Interviewer: The target is a bacterial SagB-type dehydrogenase domain-containing protein.

Target sequence: MYPLQLYLVVGTVQDLTPGVYGYHPDRHHLVLIQRSDRRNLLASAAFGQDWLANAAAIVVFAADYNRTTRKYGESGKRYVHMKAGHAGQNLFLQAGALDLITVIVGDFDDEEIANVLGLPVQEQSLILMPIGRKQ

Starting minibinder: NDDDDEKESRRIAALIRIILPIVEFESMGVDDEEDEEELEEINEEFREKVKKAGGDEEKIEEAAEEFREDREKLIRRVRRRQ

Structure prediction before any mutation:
């Protein structure tokens, strides 16, 4: 099953150029897609949620619903949402172990997020998870 | 403070290193209970090693690398069965 795609919006991470990166499972590497710090654009697309603009990085889970619904029909969307929840919970727990904080952000403009990230037309963002340290 | 900024950056790099195996597992669509249990054991082992590291950044980075290695072994084994 292949419901999730990973993107990373980098702001201030040492030794990692600011930009939008995509994860390709077959390559096992992050690939730079956009070369600029897009955290402010993400925050605007998520209705001004300032954690996005101030986070060191934002993890984005996206999906291609047609790929999953073709295999499982309408139950495919439910599977995608459950997998996003599983991945998000794992990220939350591991971030906590590292004394980092994150939160699930699910309220955003789908089209604006796609434009900010440069998503393929068949993909839709499901959640954003800004990563930072506890103040 | 520069020490806190460096610590945060190393922690974020460690987190990025482990996110890929988490997402890769979910993307594979694995439905085998034993494989899911093993992944959870790998996840918990990482958290325990980080706790035992007591803020030692090198030990935390080692724990992240061990997590990645353990995940790769599991993923390779799962792929051979698919």
């Amino acid at each position: 099953m292949y419901p999730l795609q990973l993107y990373l919006v980098v702001g201030t991470v040492q030794d990692l150029t600011p930009g939008v990166y995509g994860y390709h499972p077959d390559r096992h590497h992050l690939v730079l897609i956009q070369r600029s710090d897009r955290r402010n654009l993400l925050a605007s697309a998520a209705f001004g949620q300032d954690w996005l603009a101030n986070a060191a990085a934002i993890v984005v889970f996206a999906a291609d619903y047609n790929r999953t619904t073709r295999k499982y029909g309408e139950s495919g969307k439910r599977y995608v949402h459950m997998k996003a929840g599983h991945a998000g919970q794992n990220l939350f727990l591991q971030a906590g172990a590292l004394d980092l904080i994150t939160v699930i952000v699910g309220d955003f403009d789908d089209e604006e997020i796609a434009n900010v990230l440069g998503l393929p037309v068949q993909e839709q963002s499901l959640i954003l998870m800004p990563i930072g340290r506890k103040q | 403070n520069d020490d806190d900024d460096e610590k945060e950056s190393r922690r974020i790099a460690a987190l990025i290193r482990i996110i890929l195996p988490i997402v890769e597992f979910e993307s594979m669509g694995v439905d085998d209970e034993e494989d899911e249990e093993e992944l959870e054991e790998i996840n918990e082992e990482f958290r325990e090693k980080v706790k035992k590291a007591g803020g030692d950044e090198e030990k935390i980075e080692e724990a992240a690398e061990e997590f990645r290695e353990d995940r790769e072994k599991l993923i390779r084994r799962v792929r051979r069965r698919q």

Designer: All structures and binding effects here are model predictions, not experimental findings.

Interviewer: What happens with Glu8 to Asp, Arg11 to Tyr and Arg79 to Leu in the binder?

Designer: Computed binding goes down sharply, and the model cannot place the mutant reliably. In the starting first helix, Glu8 forms a salt bridge with target Arg133, and Arg11 hydrogen-bonds to the backbone of target Leu98. Arg79, in the third helix, only grazes target His28. Shortening the acid or removing either arginine could be responsible.

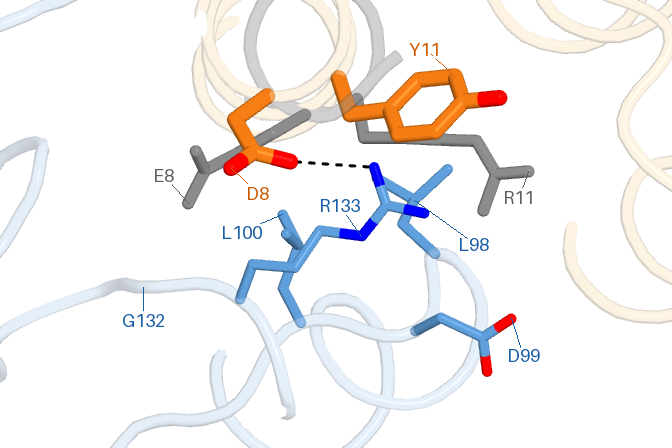
Arg11 to Tyr and Glu8 to Asp near target Leu98 and Arg133, with old side chains gray, new ones orange and target residues blue. The close-ups each come from a single predicted structure, whose polar contacts are dashed; only those that persist from model to model count as bonds in the text.

Interviewer: And Ile12 to Phe, Ile16 to Ala and Ile22 to Phe?

Designer: This scores far below the start, again with uncertain placement. The first-helix isoleucines originally touch the target: Ile12 at Val13 and Leu100, Ile16 at Leu8, and Ile22 at Asn90. Aromatic rings may crowd the interface, while alanine may leave a gap.

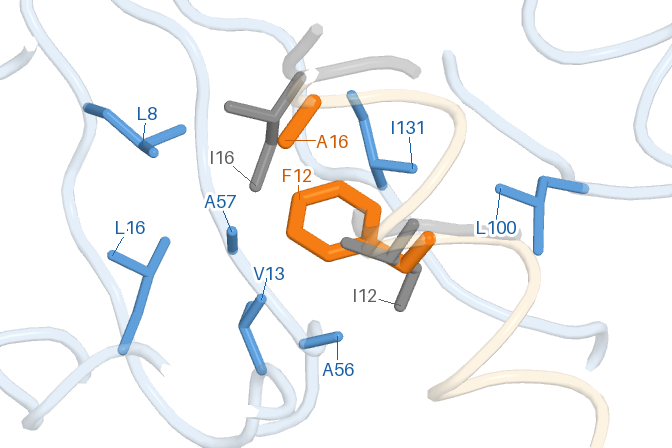
Ile12 to Phe and Ile16 to Ala near target Leu8, Val13 and Leu100.

Interviewer: What about Arg11 to Ile, Gly29 to Met and Ile60 to Leu?

Designer: Predicted binding is reduced, and no dependable complex emerges. Gly29, in a loop, has no stable target contact, and third-helix Ile60 only brushes target Leu98. Isoleucine cannot supply Arg11's side-chain hydrogen bonding, though losing a flexible glycine might also matter.

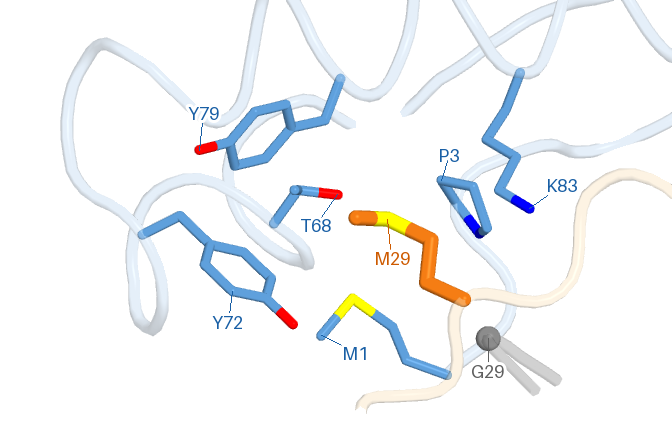
Gly29 to Met near target Met1, Pro3 and Lys83.

Interviewer: Ile19 to Leu, on its own?

Designer: Computed binding holds about steady. Both side chains rest against target Leu6, Val59 and Leu91, so this hydrophobic patch seems to accept either shape.

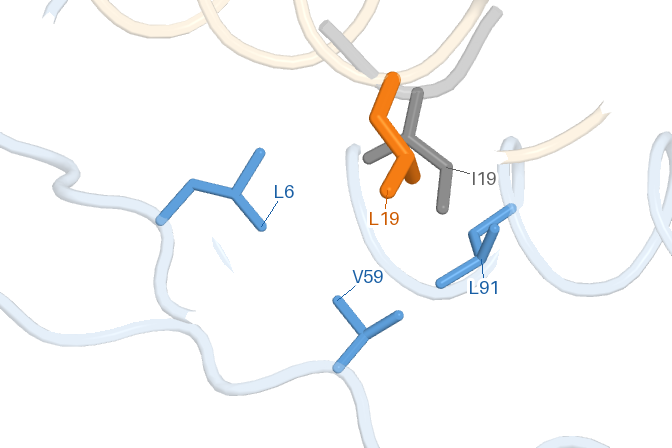
Ile19 to Leu beside target Leu6, Val59 and Leu91.

Interviewer: How does Ser27 to Asn fare?

Designer: Predicted binding is improved, and this becomes the working design. At the end of the first helix, serine hydrogen-bonds to the backbone of target Leu4. Asparagine keeps that bond and also lies against target Tyr2, Pro3 and Leu4. The larger polar side chain probably helps by covering more surface.

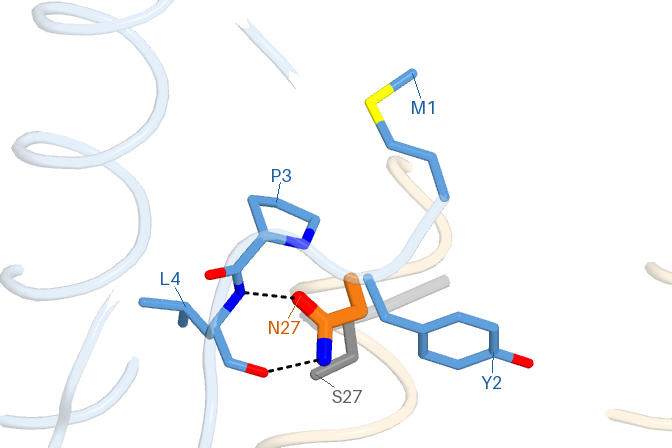
Ser27 to Asn beside target Tyr2, Pro3 and Leu4.

Interviewer: And Glu24 to Gln?

Designer: The mutant scores below the working design. First-helix Glu24 hydrogen-bonds to target His28, whereas glutamine only skims it and target Tyr23 and Pro25. The neutral amide may be a poorer partner for the histidine in this design.

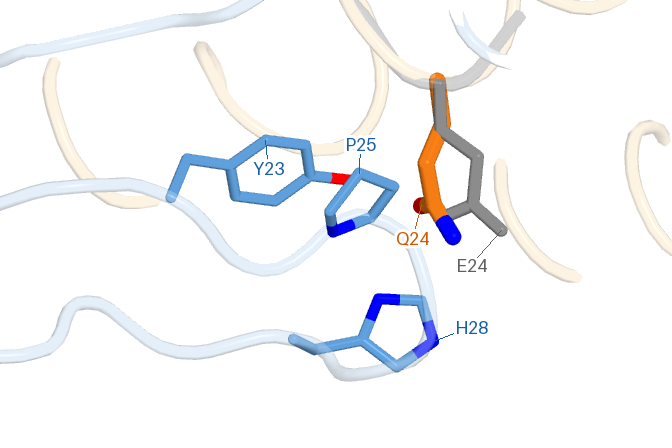
Glu24 to Gln near target Tyr23, Pro25 and His28.

Interviewer: What follows from Arg11 to Trp with Glu26 to Leu?

Designer: It is much less likely to bind, by the model. Tryptophan still touches target Leu100 but gives up Arg11's bond to target Leu98 and salt bridge with target Asp99. Near the same helix's end, leucine lies against target His86 and Ala87 but loses Glu26's hydrogen bond to that histidine. Hydrophobic contact seems a poor trade here, though the edits cannot be judged separately.

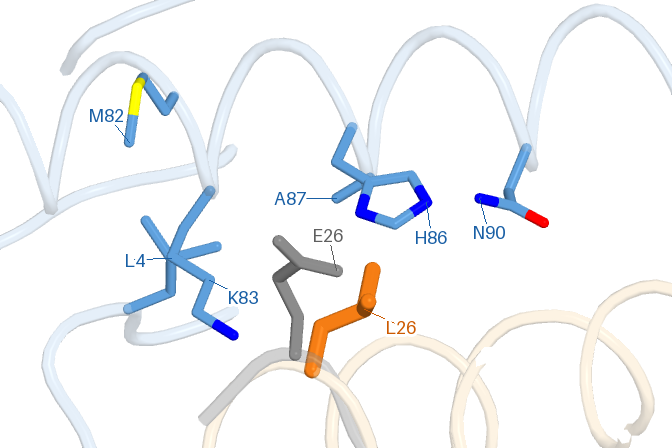
Glu26 to Leu near target Lys83, His86 and Ala87.

Interviewer: Consider Ile22 to Asn, Phe46 to Ser and Phe67 to Lys.

Designer: Computed binding drops steeply. Ile22 originally meets target Asn90, second-helix Phe46 covers target Gln94 and Leu98, and third-helix Phe67 grazes that glutamine. None of the polar replacements holds a contact, and the binder shifts. Removing so much hydrophobic material may also loosen its fold.

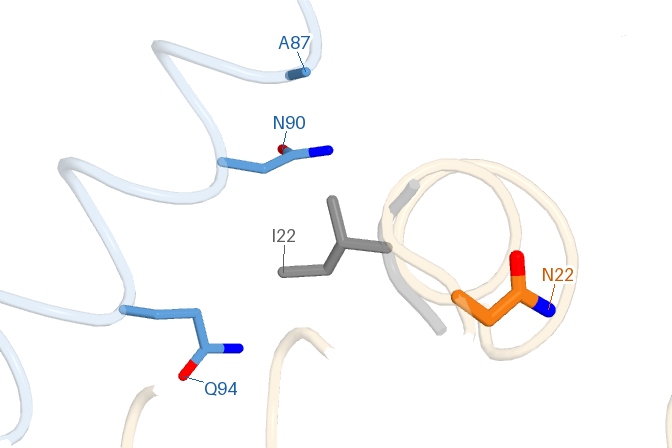
Ile22 to Asn near target Ala87, Asn90 and Gln94.

Interviewer: What does Ile16 to Leu do?

Designer: Predicted binding goes down. Leucine retains the contact with target Leu8, but binder Asp4 loses its backbone bond to target Arg133, and binder Ser9 leaves target Val13. The different branching may nudge the helix in this design.

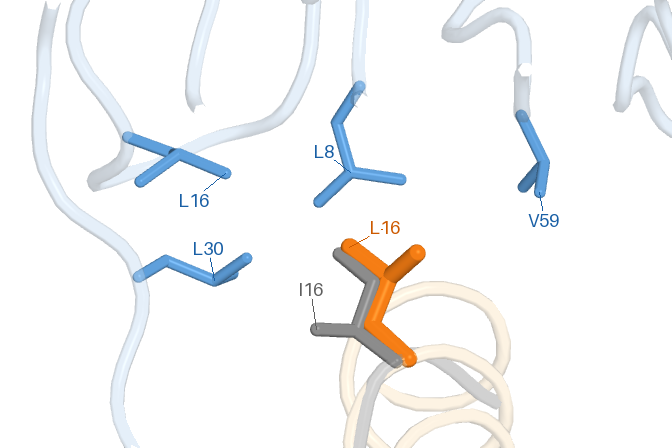
Ile16 to Leu near target Leu8, Leu30 and Val59.

Interviewer: And Asp2 to Asn, Glu6 to Val and Leu20 to Ala?

Designer: This scores about level with the working design. Positions 2 and 6, early in the first helix, at most brush target Gln14. Further along, Ala20 keeps Leu20's contact with target Tyr23 but not target Leu30, suggesting that bulk there is dispensable in this combination.

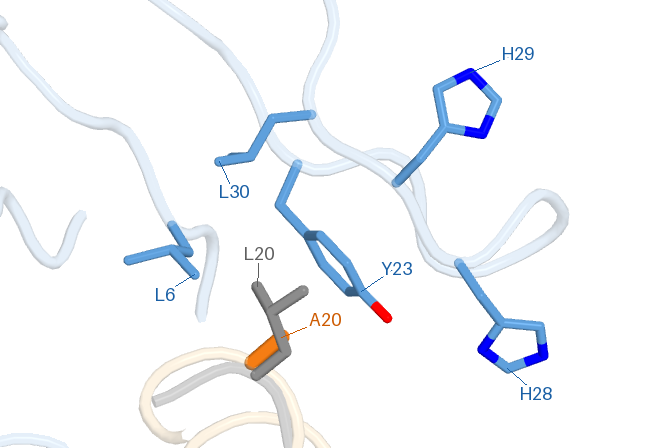
Leu20 to Ala near target Tyr23 and Leu30.

Interviewer: How about Ile12 to Val, Glu58 to Asp and Glu66 to Gln?

Designer: Computed binding goes up, and all three edits carry forward. Valine keeps isoleucine's contacts with target Val13, Leu100 and Ile131 and adds target Ala56. Binder Ser9 gains a backbone-to-backbone bond with target Gln14, although binder Ile19 loses target Leu6. A smaller residue may let the helix settle closer. The third-helix edits make no lasting target contact, but their contribution cannot be excluded.

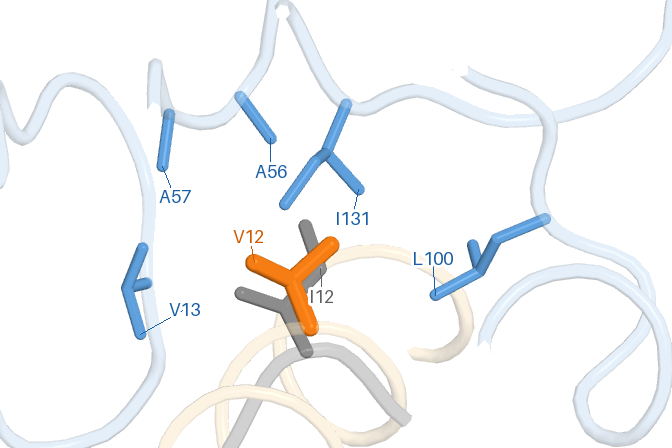
Ile12 to Val among target Val13, Ala56, Leu100 and Ile131.

Interviewer: What comes of Asn43 to Ser with Phe67 to Ser?

Designer: The mutant is more likely to bind, by the model, and becomes the working design. Second-helix Asn43 only skims target Asn90 and Gln94, and Ser43 skims just the glutamine. Ser67 loses phenylalanine's faint contact with that same residue. These contacts do not explain the gain.

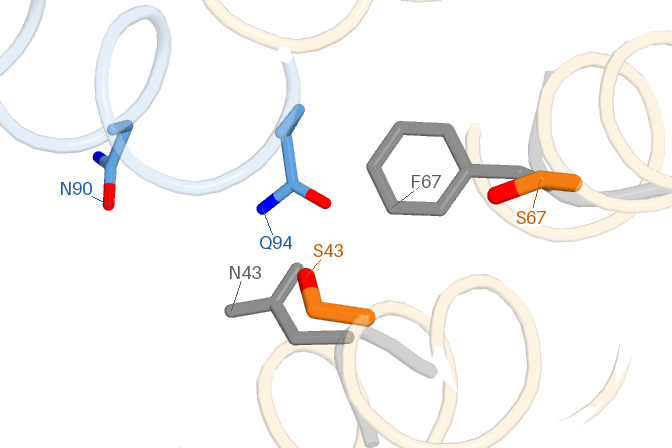
Asn43 to Ser and Phe67 to Ser near target Asn90 and Gln94.

Interviewer: And Ile18 to Val, with Ser43 to Asn?

Designer: Predicted binding is essentially unchanged. First-helix Val18 meets target Gln94 as isoleucine does, while Asn43 remains peripheral. Binder Phe46 loses that glutamine and binder Ile22 picks it up, so the changes may balance.

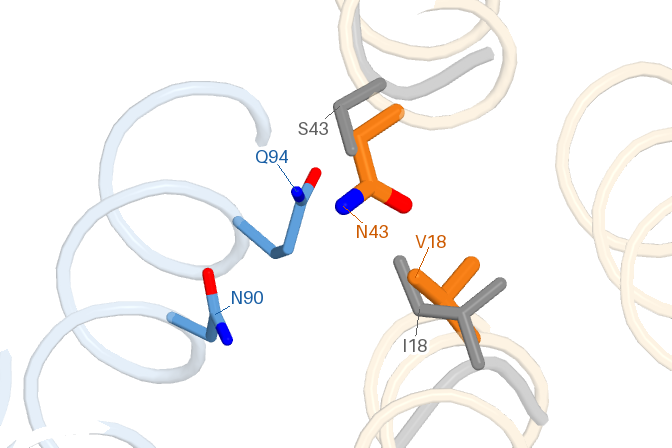
Ile18 to Val and Ser43 to Asn near target Asn90 and Gln94.

Interviewer: Val78 to Ile?

Designer: Computed binding stays about the same. Neither side chain at this third-helix position engages the target consistently.

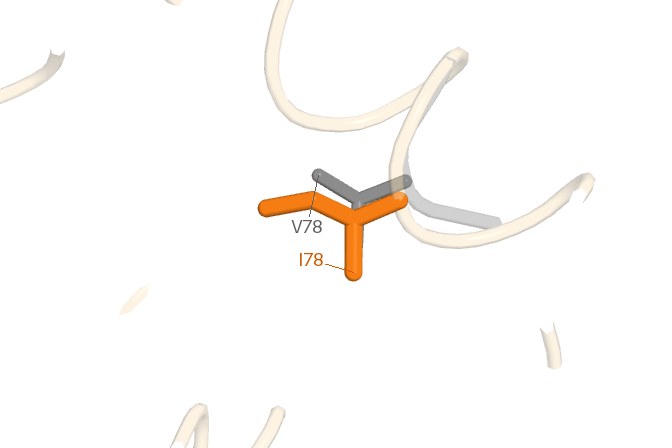
Val78 to Ile, with no target residue close enough to draw.

Interviewer: What about Val12 to Glu and Glu61 to Asp?

Designer: Predicted binding is reduced. Glu12 still meets target Ala56 and Leu100 but loses target Val13, and binder Ser9's backbone-to-backbone bond disappears. A charge in this hydrophobic pocket is the likely cost, although third-helix Asp61 also loses a faint contact with target Gln14.

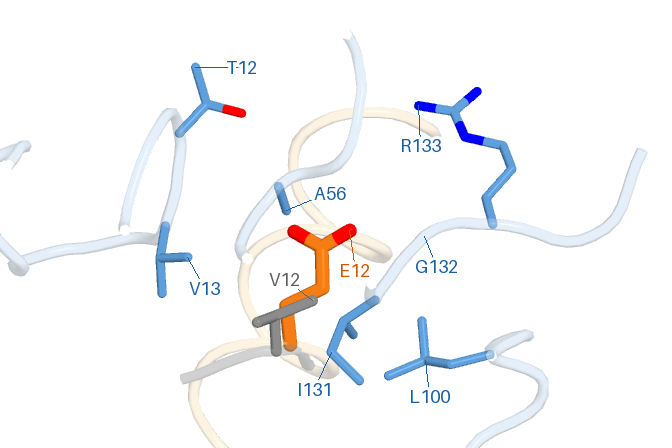
Val12 to Glu among target Val13, Ala56 and Leu100.

Interviewer: Glu6 to Asp with Glu24 to Met?

Designer: The mutant scores on a par with the working design. Asp6 loses a marginal contact with target Gln14. Glu24 by now only grazes the target, while methionine lies against target Tyr2 and His28. The loss of binder Glu8's salt bridge may offset that.

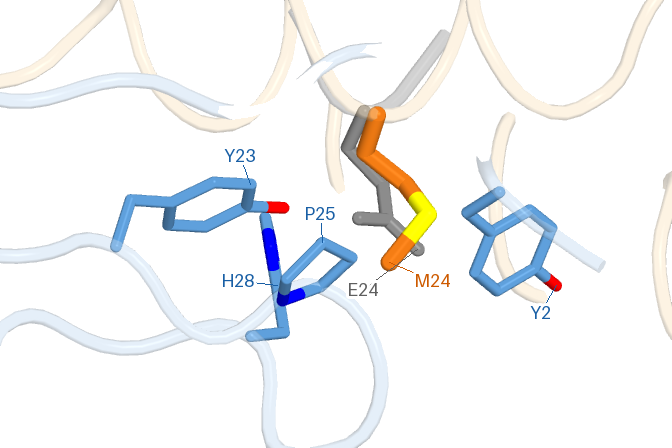
Glu24 to Met near target Tyr2 and His28.

Interviewer: And Arg11 to Lys with Ile16 to Leu?

Designer: There is little change in computed binding. Lysine keeps the positive charge and the contact with target Leu100, but loses the bonds to target Leu98 and Asp99, so those appear dispensable here. Leu16 touches target Leu8 and Val13, like isoleucine. Its earlier penalty seems to depend on the surrounding sequence.

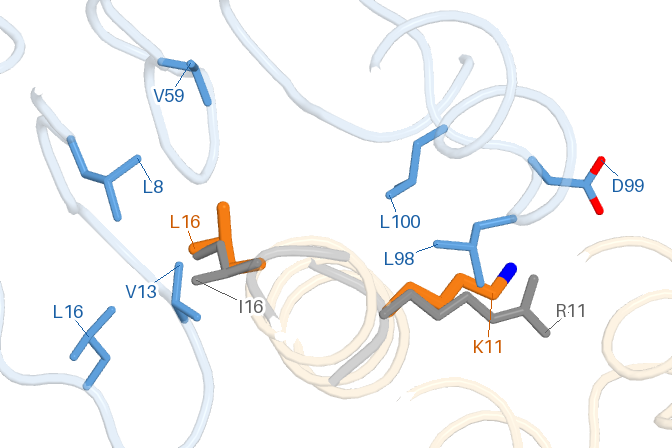
Ile16 to Leu and Arg11 to Lys near target Leu8, Val13, Asp99 and Leu100.

Interviewer: What happens with Pro21 to Ala, Ser43 to Asn and Ser67 to His?

Designer: Predicted binding is greatly reduced, which the contacts do not explain. Asn43 gains a hydrogen bond to target Gln94, His67 brushes the same residue, and position 21 stays clear of the target. Asn43 is tolerated in an earlier mutant, so suspicion falls on bulk at 67 or the loss of a proline that may shape the first helix.

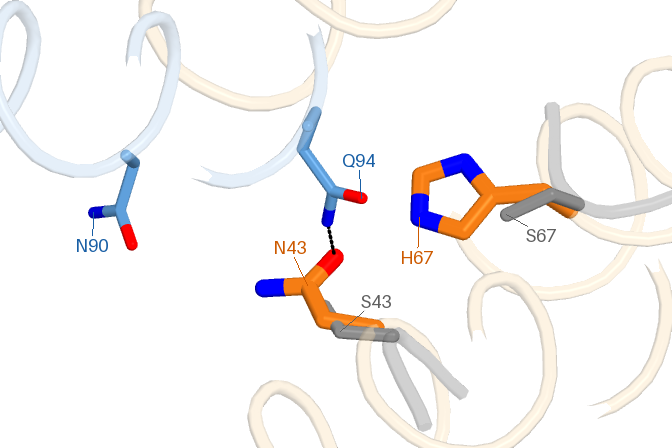
Ser43 to Asn and Ser67 to His near target Asn90 and Gln94.

Interviewer: And Ile18 to Val, Ser43 to Asn and Val78 to Ile together?

Designer: Computed binding is about unchanged, as with these edits earlier. Val18 preserves the contact with target Gln94, Asn43 barely reaches the target, and Ile78 stays out of the interface.

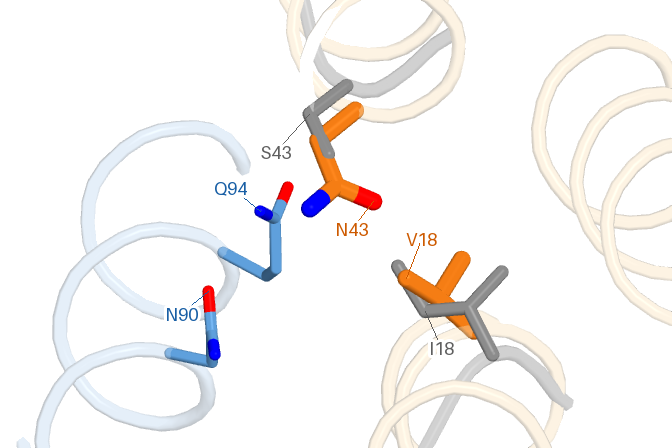
Ile18 to Val and Ser43 to Asn beside target Asn90 and Gln94.

Interviewer: Which design is best overall?

Designer: The working design, carrying Ile12 to Val, Ser27 to Asn, Asn43 to Ser, Glu58 to Asp, Glu66 to Gln and Phe67 to Ser. Its predicted binding is far above the start's, and its interface is modelled with confidence.

Final sequence: NDDDDEKESRRVAALIRIILPIVEFENMGVDDEEDEEELEEISEEFREKVKKAGGDEDKIEEAAEQSREDREKLIRRVRRRQ

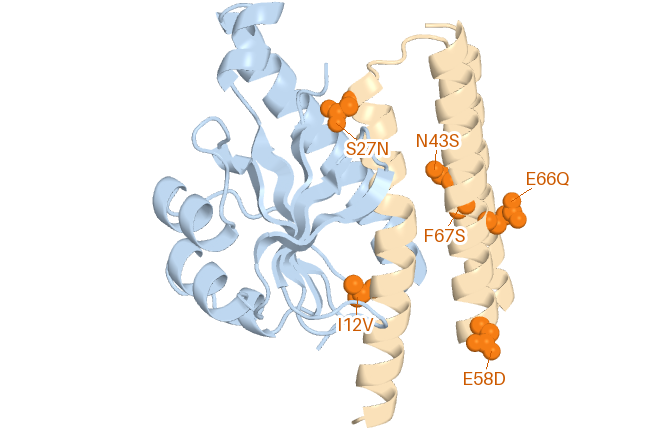
The final complex, with the target pale blue, the binder pale orange and side chains that differ from the start as orange spheres.

Interviewer: What does this target want from a binder?

Designer: The predictions favor a helix with an aliphatic face: a compact valine at 12, Leu15 against target Leu91, Leu98 and Leu100, and isoleucine or leucine at 16 and 19. Ile18, Ile22 and Val23 extend that face, while Phe46 and Val50 cover target Leu98. Several of these, including Leu15, are supported only by their contacts.

Polar residues flank the face: Asp5 and Glu8 at target Arg133, arginine or lysine at 11, Glu26 at target Lys83 and His86, and Asn27 at the target's N-terminus. The predictions also lean toward keeping Pro21 and a small residue at 67.

The changes to avoid, mostly inferred from combined edits, are charge or aromatic bulk at 12, hydrophobic replacements at 11 or 26, and polar replacements at 22 and 46.